A two-helix minibinder against a winged helix-turn-helix domain

The binder covered one face of a helix, and the loops on either side of it, in a winged helix-turn-helix domain-containing protein from Alphaproteobacteria. This surface combined exposed hydrophobic side chains with charged ones. All structures here were predicted, and the binding outcomes were computed from those models rather than measured.

Target sequence: MLRRQESDYSRRKRVGVTYRFGGWKLRTKTRELHSPRGEAVRLTKVEHALLVAFLDKPQIPLAREHLLQSTRIHEDIFDRSIDVQILRLRKKLELDASSPRMILTQRGRGYVFALPVERD

Starting binder, 66 residues: SPPIKYIVREMKRFLNYIATKILEIYYYLRRRLPGDSELVRILDRIFFKIMDIIFDILDALEDYLQ

Here is the predicted structure of the unmutated complex.
Amino acid sequence: MLRRQESDYSRRKRVGVTYRFGGWKLRTKTRELHSPRGEAVRLTKVEHALLVAFLDKPQIPLAREHLLQSTRIHEDIFDRSIDVQILRLRKKLELDASSPRMILTQRGRGYVFALPVERD
Amino acid sequence: SPPIKYIVREMKRFLNYIATKILEIYYYLRRRLPGDSELVRILDRIFFKIMDIIFDILDALEDYLQ
């Protein structure tokens, strides 16, 4: 491996991790997100990378720079609107995106995933 | 594929820029208003309707670019 960061990415992709949080289920191999009611929710590559970054470090505030870097390998470098991508993700996960309960804003610092996360 | 895909990428960049500015304005206004006022409810409704339209267009452009 020429770079350690590419090795970590390839390892996650190869393993096919399943995350469970608040009744939701995410299968990373297929990018399939299922709601607590079992409804399938489609994620873009950027949305998926962003959600995985949160689920890997639940209940730990993540800076905008960290979130930006976690999505970089799937996206054009000019598409750097993390706050817009957070809103897109909230609209898919939160009951009310204007009053989020899962992805909380840490003013001036970034965002935090508020729920405990189980992984298989 | 080259000239059309270039135009589509530029449209995508422009819409993301516009969405970012609208979101910044929304957050600025939202912080200055009482949390349960009628004005906040109207602002939220208008904002999310606009963003839904923009996000639908962005999704379509992304599908084209694959």

In the starting model, the binder's first helix set Arg13 against target Phe78, Ala19 against Val84, and Leu23 against Asp83 and Val84. Its second helix gathered Phe47, Phe48, Met51 and Phe55 around target Leu87, while Asp52 and Asp59 formed salt bridges with target Lys91 and Arg88, respectively. Each mutant was made from, and compared with, the best design up to that point, called the parent sequence.

1. Arg31 to Pro with Phe47 to Ser gave a likely poorer binder than the parent sequence. Binder Phe47 had rested on target Leu87, whereas Arg31 had made no steady contact, and the mutant could not be placed with confidence. Serine offers little hydrophobic surface and proline could have disturbed the first helix, so either may have been responsible.

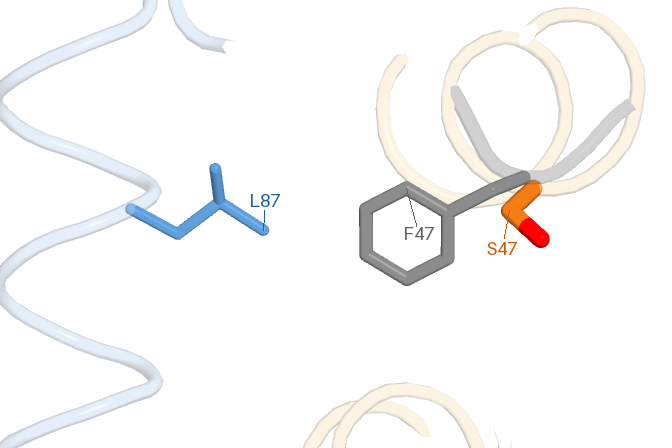
Binder Phe47 to Ser beside target Leu87, with the old side chain gray, the new one orange and target residues blue, as in all the close-ups. Throughout, dashed lines are the polar contacts of just the one model drawn; the description keeps to bonds found in a majority of the models.

2. When the binder took on Glu62 to Asp, the predicted result was an improvement in binding. The glutamate had no lasting partner, but the shorter aspartate formed a salt bridge with target Arg88, presumably because its carboxylate was better positioned. Target Lys91 also changed partners, trading its salt bridge with binder Asp52 for one with Asp56 and gaining a backbone hydrogen bond with Asp52. This mutant became the parent sequence.

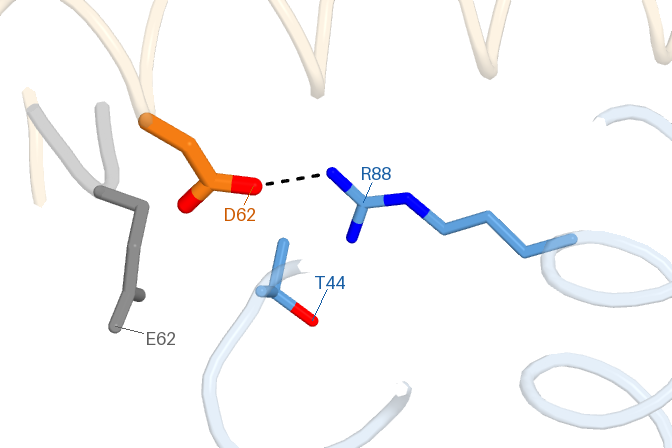
Binder Glu62 to Asp, with target Thr44 and Arg88.

3. Next came Asp44 to Thr with Phe48 to Tyr, and modelled binding improved. Binder position 44 stayed clear of the target with either residue. Tyr48 kept the phenylalanine's contacts with target Ala97 and Ser98 but let go of Leu87. A ring with a polar tip may suit that loop, although neither mutation was tested alone. Both were carried forward.

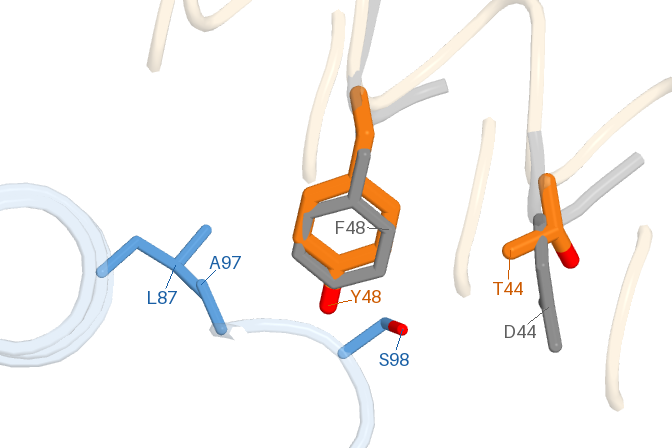
Binder Phe48 to Tyr and Asp44 to Thr, with target Leu87, Ala97 and Ser98.

4. The Glu24 to Asp variant was predicted to engage the target less strongly than the parent sequence did. Neither acid made steady contact from this spot on the binder's first helix, so the contacts did not explain the loss. Aspartate's lower helix propensity was one possible cause. Glu24 stayed.

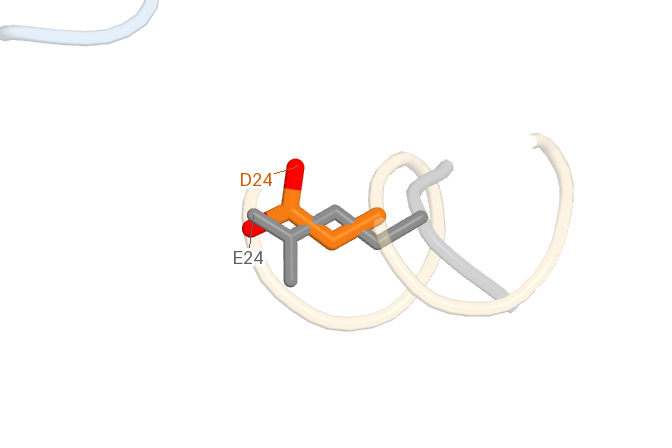
Binder Glu24 to Asp, with no target residue near enough to draw.

5. Asp52 to Pro produced what was likely a far poorer binder. Binder Asp52 had only grazed target Lys91, yet with proline there was no reliable model of the complex. Proline lacks the amide hydrogen that a helix needs, and it probably distorted the second helix in the middle of its binding face.

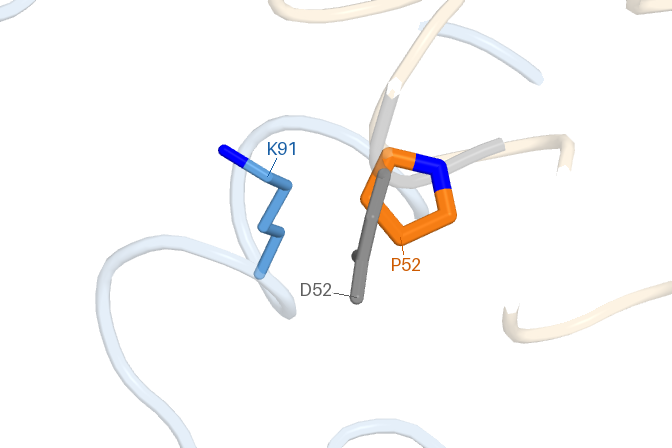
Binder Asp52 to Pro, next to target Lys91.

6. With Asp59 to Met, the computed result was a large loss of binding. Binder Asp59 had formed salt bridges with target Arg88 and Lys92, despite lying near the like charge of target Glu47. The mutant found no convincing position on the target. A neutral methionine could not pair with those basic residues, which evidently mattered more than relieving any repulsion.

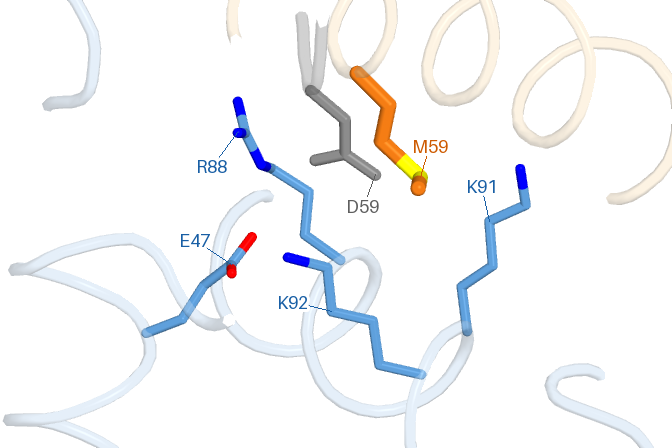
Binder Asp59 to Met, among target Glu47, Arg88, Lys91 and Lys92.

7. For Asp52 to Asn, predicted binding improved greatly. Where the aspartate had only brushed target Lys91, the asparagine settled against it. Binder Asp56 already supplied that lysine with a counter-charge, so a neutral amide of similar size may have fitted better than another acid, which would be costly to shield from water. This mutant became the parent sequence.

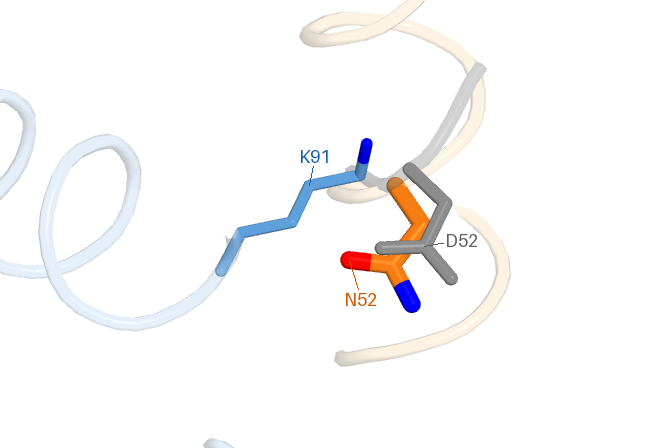
Binder Asp52 to Asn, next to target Lys91.

8. The Asn16 to Tyr variant engaged the target about as strongly as the parent sequence, by prediction. Asn16, on the binder's first helix, had hydrogen-bonded to target Asp79. Tyrosine instead lay against Phe78, Val84 and Gln85 and hydrogen-bonded to Gln85 and Arg88. The broader footprint brought no net gain, perhaps because it cost the original bond, and Asn16 was retained.

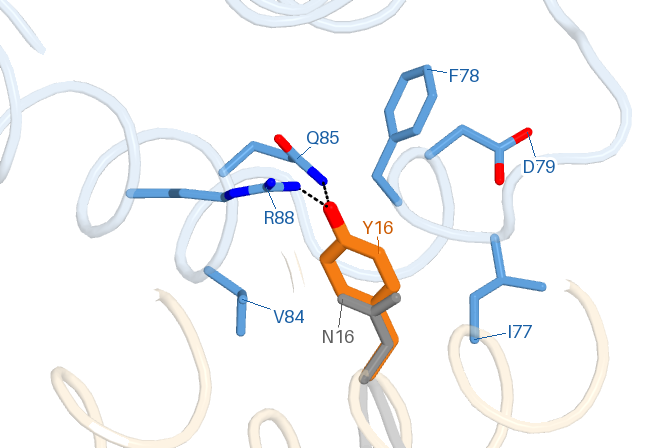
Binder Asn16 to Tyr, with target Ile77, Phe78, Asp79, Val84, Gln85 and Arg88.

9. Ile7 to Glu left the binder likely on par with the parent sequence. Neither side chain, near the start of the binder's first helix, had a steady target contact, which probably explained why so sharp a change in chemistry passed unnoticed. The mutation was not kept.

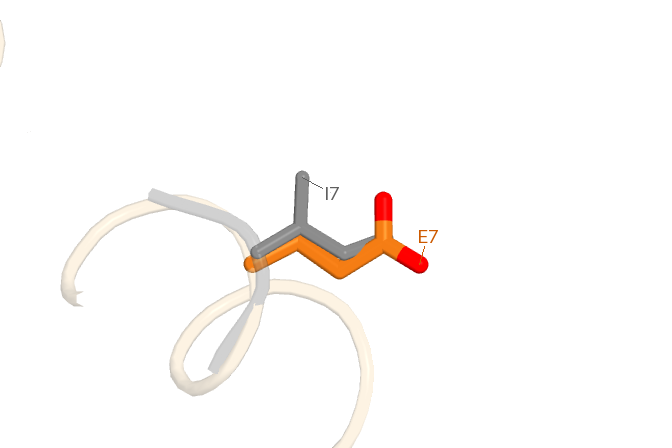
Binder Ile7 to Glu, with no target residue in drawing range.

10. When the binder took on Asn16 to Tyr and Glu24 to Asp together, the expected result was essentially no change in binding. Tyr16 again exchanged target Asp79 for Phe78, Val84, Gln85 and Arg88, Asp24 remained out of contact, and binder Leu23 slipped off target Val84. The earlier penalty for Asp24 did not appear alongside the tyrosine, a hint that these effects were not simply additive. The parent sequence stood.

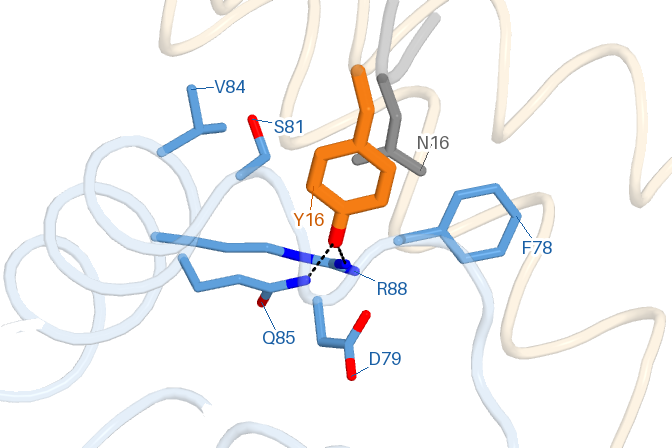
Binder Asn16 to Tyr, with target Phe78, Asp79, Ser81, Val84, Gln85 and Arg88.

11. Next were Phe55 to Lys and Asp63 to Gln, and computed binding worsened sharply. Binder Phe55 had lain across target Val84, Leu87, Arg88 and Lys91, while Asp63 had scarcely reached target Arg42. No trustworthy pose emerged. Replacing a central ring with a positive charge beside basic residues seemed the likelier cause, though the mutations were not separated.

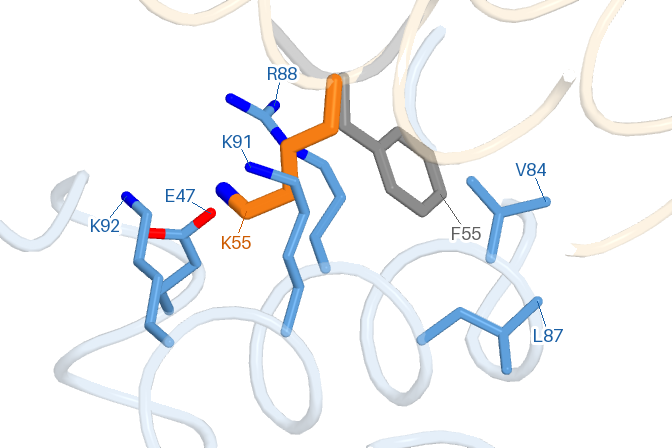
Binder Phe55 to Lys, laid onto the parent's pose, with target Glu47, Val84, Leu87, Arg88, Lys91 and Lys92.

12. The Asp56 to Ala variant was predicted to engage the target far less strongly than the parent sequence. Binder Asp56 had held a salt bridge with target Lys91, and alanine made no stable contact. Elsewhere, target Leu87 gained binder Tyr48 and lost Leu23. Alanine favors helices, so the missing charge pair was a more plausible explanation than a damaged fold.

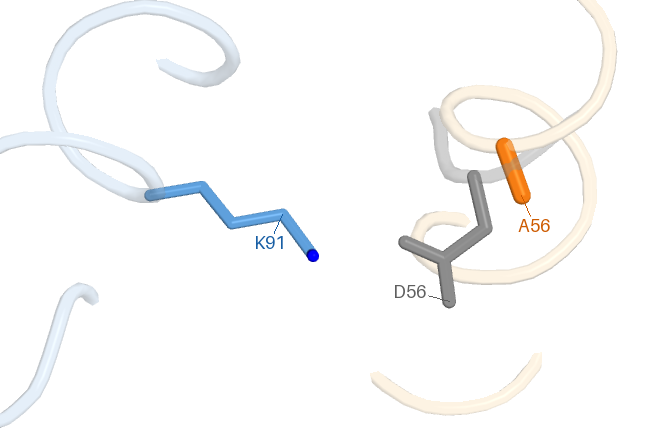
Binder Asp56 to Ala, next to target Lys91.

13. Asp59 to Glu gave a binder likely level with the parent sequence. Glutamate preserved the salt bridges with target Arg88 and Lys92 and remained near target Glu47, while binder Lys12 picked up a salt bridge with target Asp79. Set beside the methionine mutant, this suggested that charge mattered more than length here. Asp59 was kept.

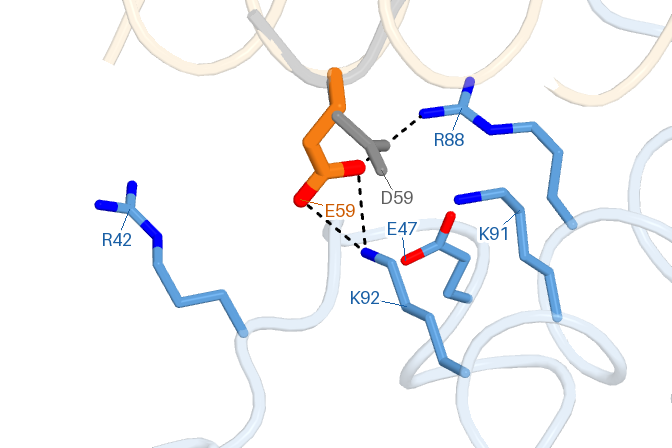
Binder Asp59 to Glu, with target Arg42, Glu47, Arg88, Lys91 and Lys92.

14. With Phe55 to Ile, the modelled result was a loss of binding. Isoleucine still met target Leu87, Arg88 and Lys91 but no longer reached Val84, and a new contact between binder Lys12 and target Phe78 did not compensate. Hydrophobicity alone was apparently insufficient, and the breadth of the ring seemed necessary to span the patch.

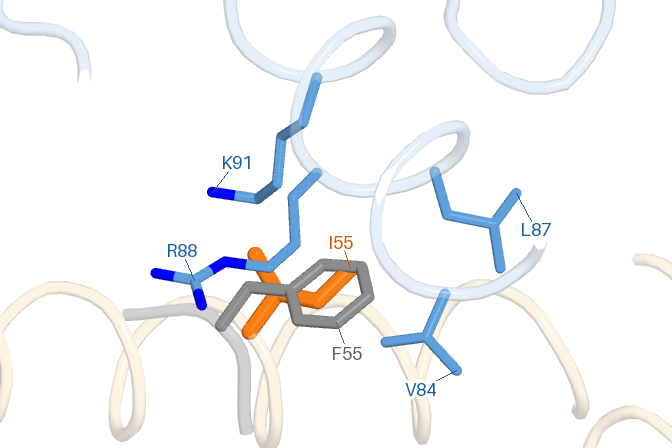
Binder Phe55 to Ile, facing target Val84, Leu87, Arg88 and Lys91.

15. For Phe47 to Tyr with Tyr48 to Trp, predicted binding worsened greatly. Binder Tyr47 kept only a glancing contact with target Leu87, where phenylalanine had packed, while Trp48 added Leu87 to the existing contacts with Ala97 and Ser98. A hydroxyl beside the leucine or crowding by the indole could have been at fault, and the pair could not be untangled.

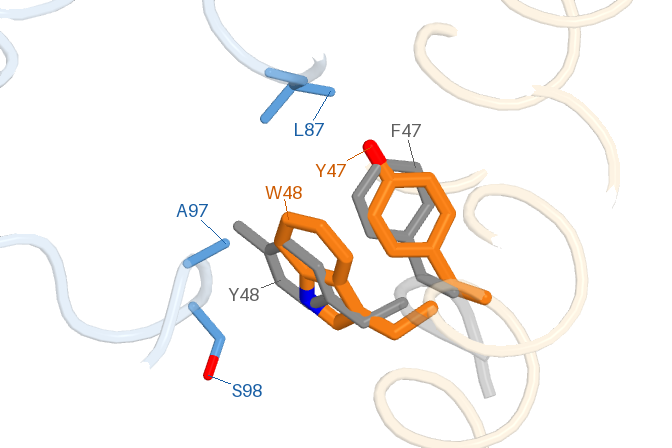
Binder Tyr48 to Trp and Phe47 to Tyr, with target Leu87, Ala97 and Ser98.

16. The Asn52 to Glu variant engaged the target far less strongly in the prediction. Glutamate still lay against target Lys91 but formed no salt bridge, and binder Tyr48 gained contact with target Leu87. Those contacts did little to explain the drop. Since asparagine had also beaten aspartate, a negative charge here was probably unwelcome, despite the neighboring lysine.

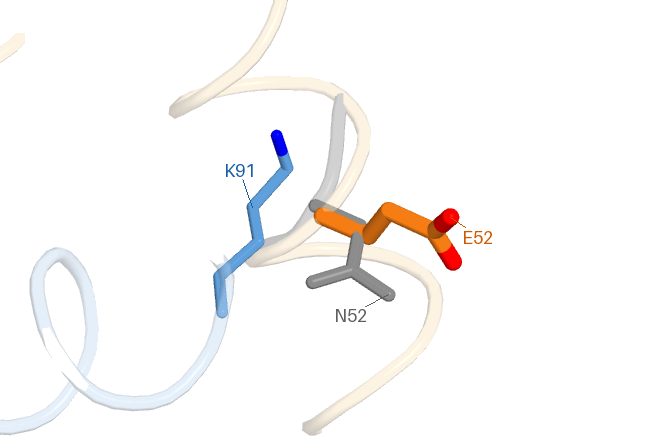
Binder Asn52 to Glu, next to target Lys91.

17. Tyr48 to Lys gave a likely much poorer binder than the parent sequence. The binder's tyrosine had rested on target Ala97 and Ser98, and with lysine the complex could not be modelled with confidence. A flexible, charged chain was presumably a poor substitute for the flat surface that phenylalanine or tyrosine had offered this loop.

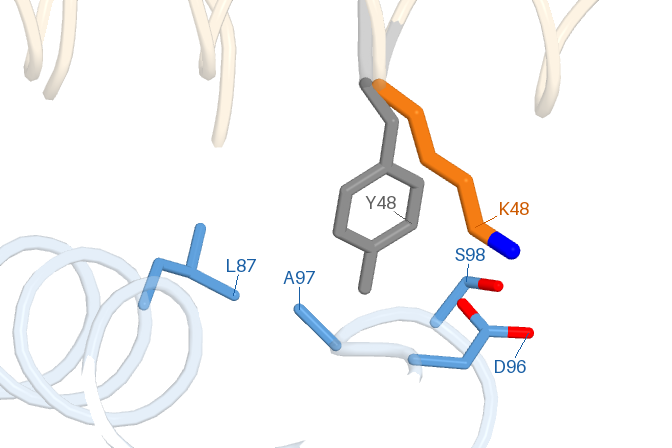
Binder Tyr48 to Lys, laid onto the parent's pose, with target Leu87, Asp96, Ala97 and Ser98.

18. When the binder took on Met51 to Gly, the computed result was a large loss of binding. Binder Met51 had made only light contact with target Leu87, and glycine made none, although binder Gln66 gained a hydrogen bond to target Arg42. So small a lost contact hardly explained the outcome. Glycine may have loosened the helix or left a cavity among the neighboring side chains.

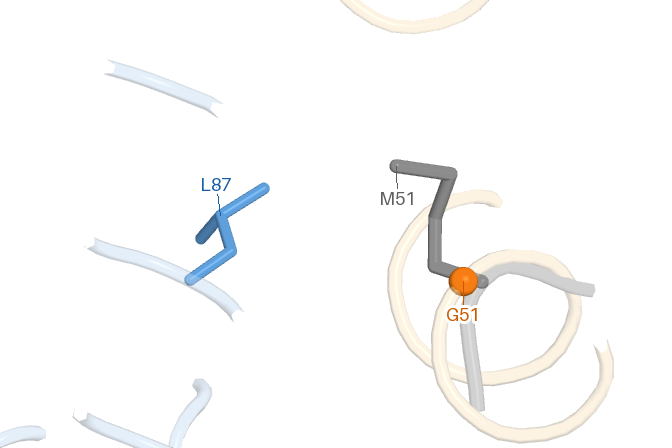
Binder Met51 to Gly, near target Leu87.

The best design overall was the seventh mutant, carrying Asp44 to Thr, Phe48 to Tyr, Asp52 to Asn and Glu62 to Asp. It was predicted to bind far better than the starting design, with a confidently modelled interface.

Final sequence: SPPIKYIVREMKRFLNYIATKILEIYYYLRRRLPGDSELVRILTRIFYKIMNIIFDILDALDDYLQ

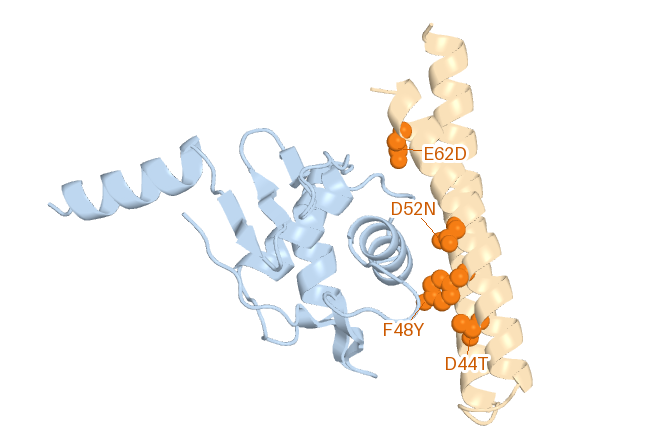
The final complex, with the target pale blue, the binder pale orange and side chains that differ from the start as orange spheres.

The predictions favored a hydrophobic center over target Val84 and Leu87: phenylalanine at binder position 55, supported by Phe47, Met51 and Leu23, with an aromatic ring such as tyrosine at 48 against target Ala97 and Ser98. Beside that center they favored carefully placed acids, namely binder Asp56 for target Lys91, Asp or Glu at 59 for Arg88 and Lys92, and Asp rather than Glu at 62 for Arg88. Binder position 52 did best with neutral asparagine, while 7 and 16 tolerated the replacements tried. The predictions argued against proline or glycine within the binding face of the second helix, lysine in place of its aromatic rings, a smaller side chain at 55, an acid at 52, and removing the charge at 56 or 59.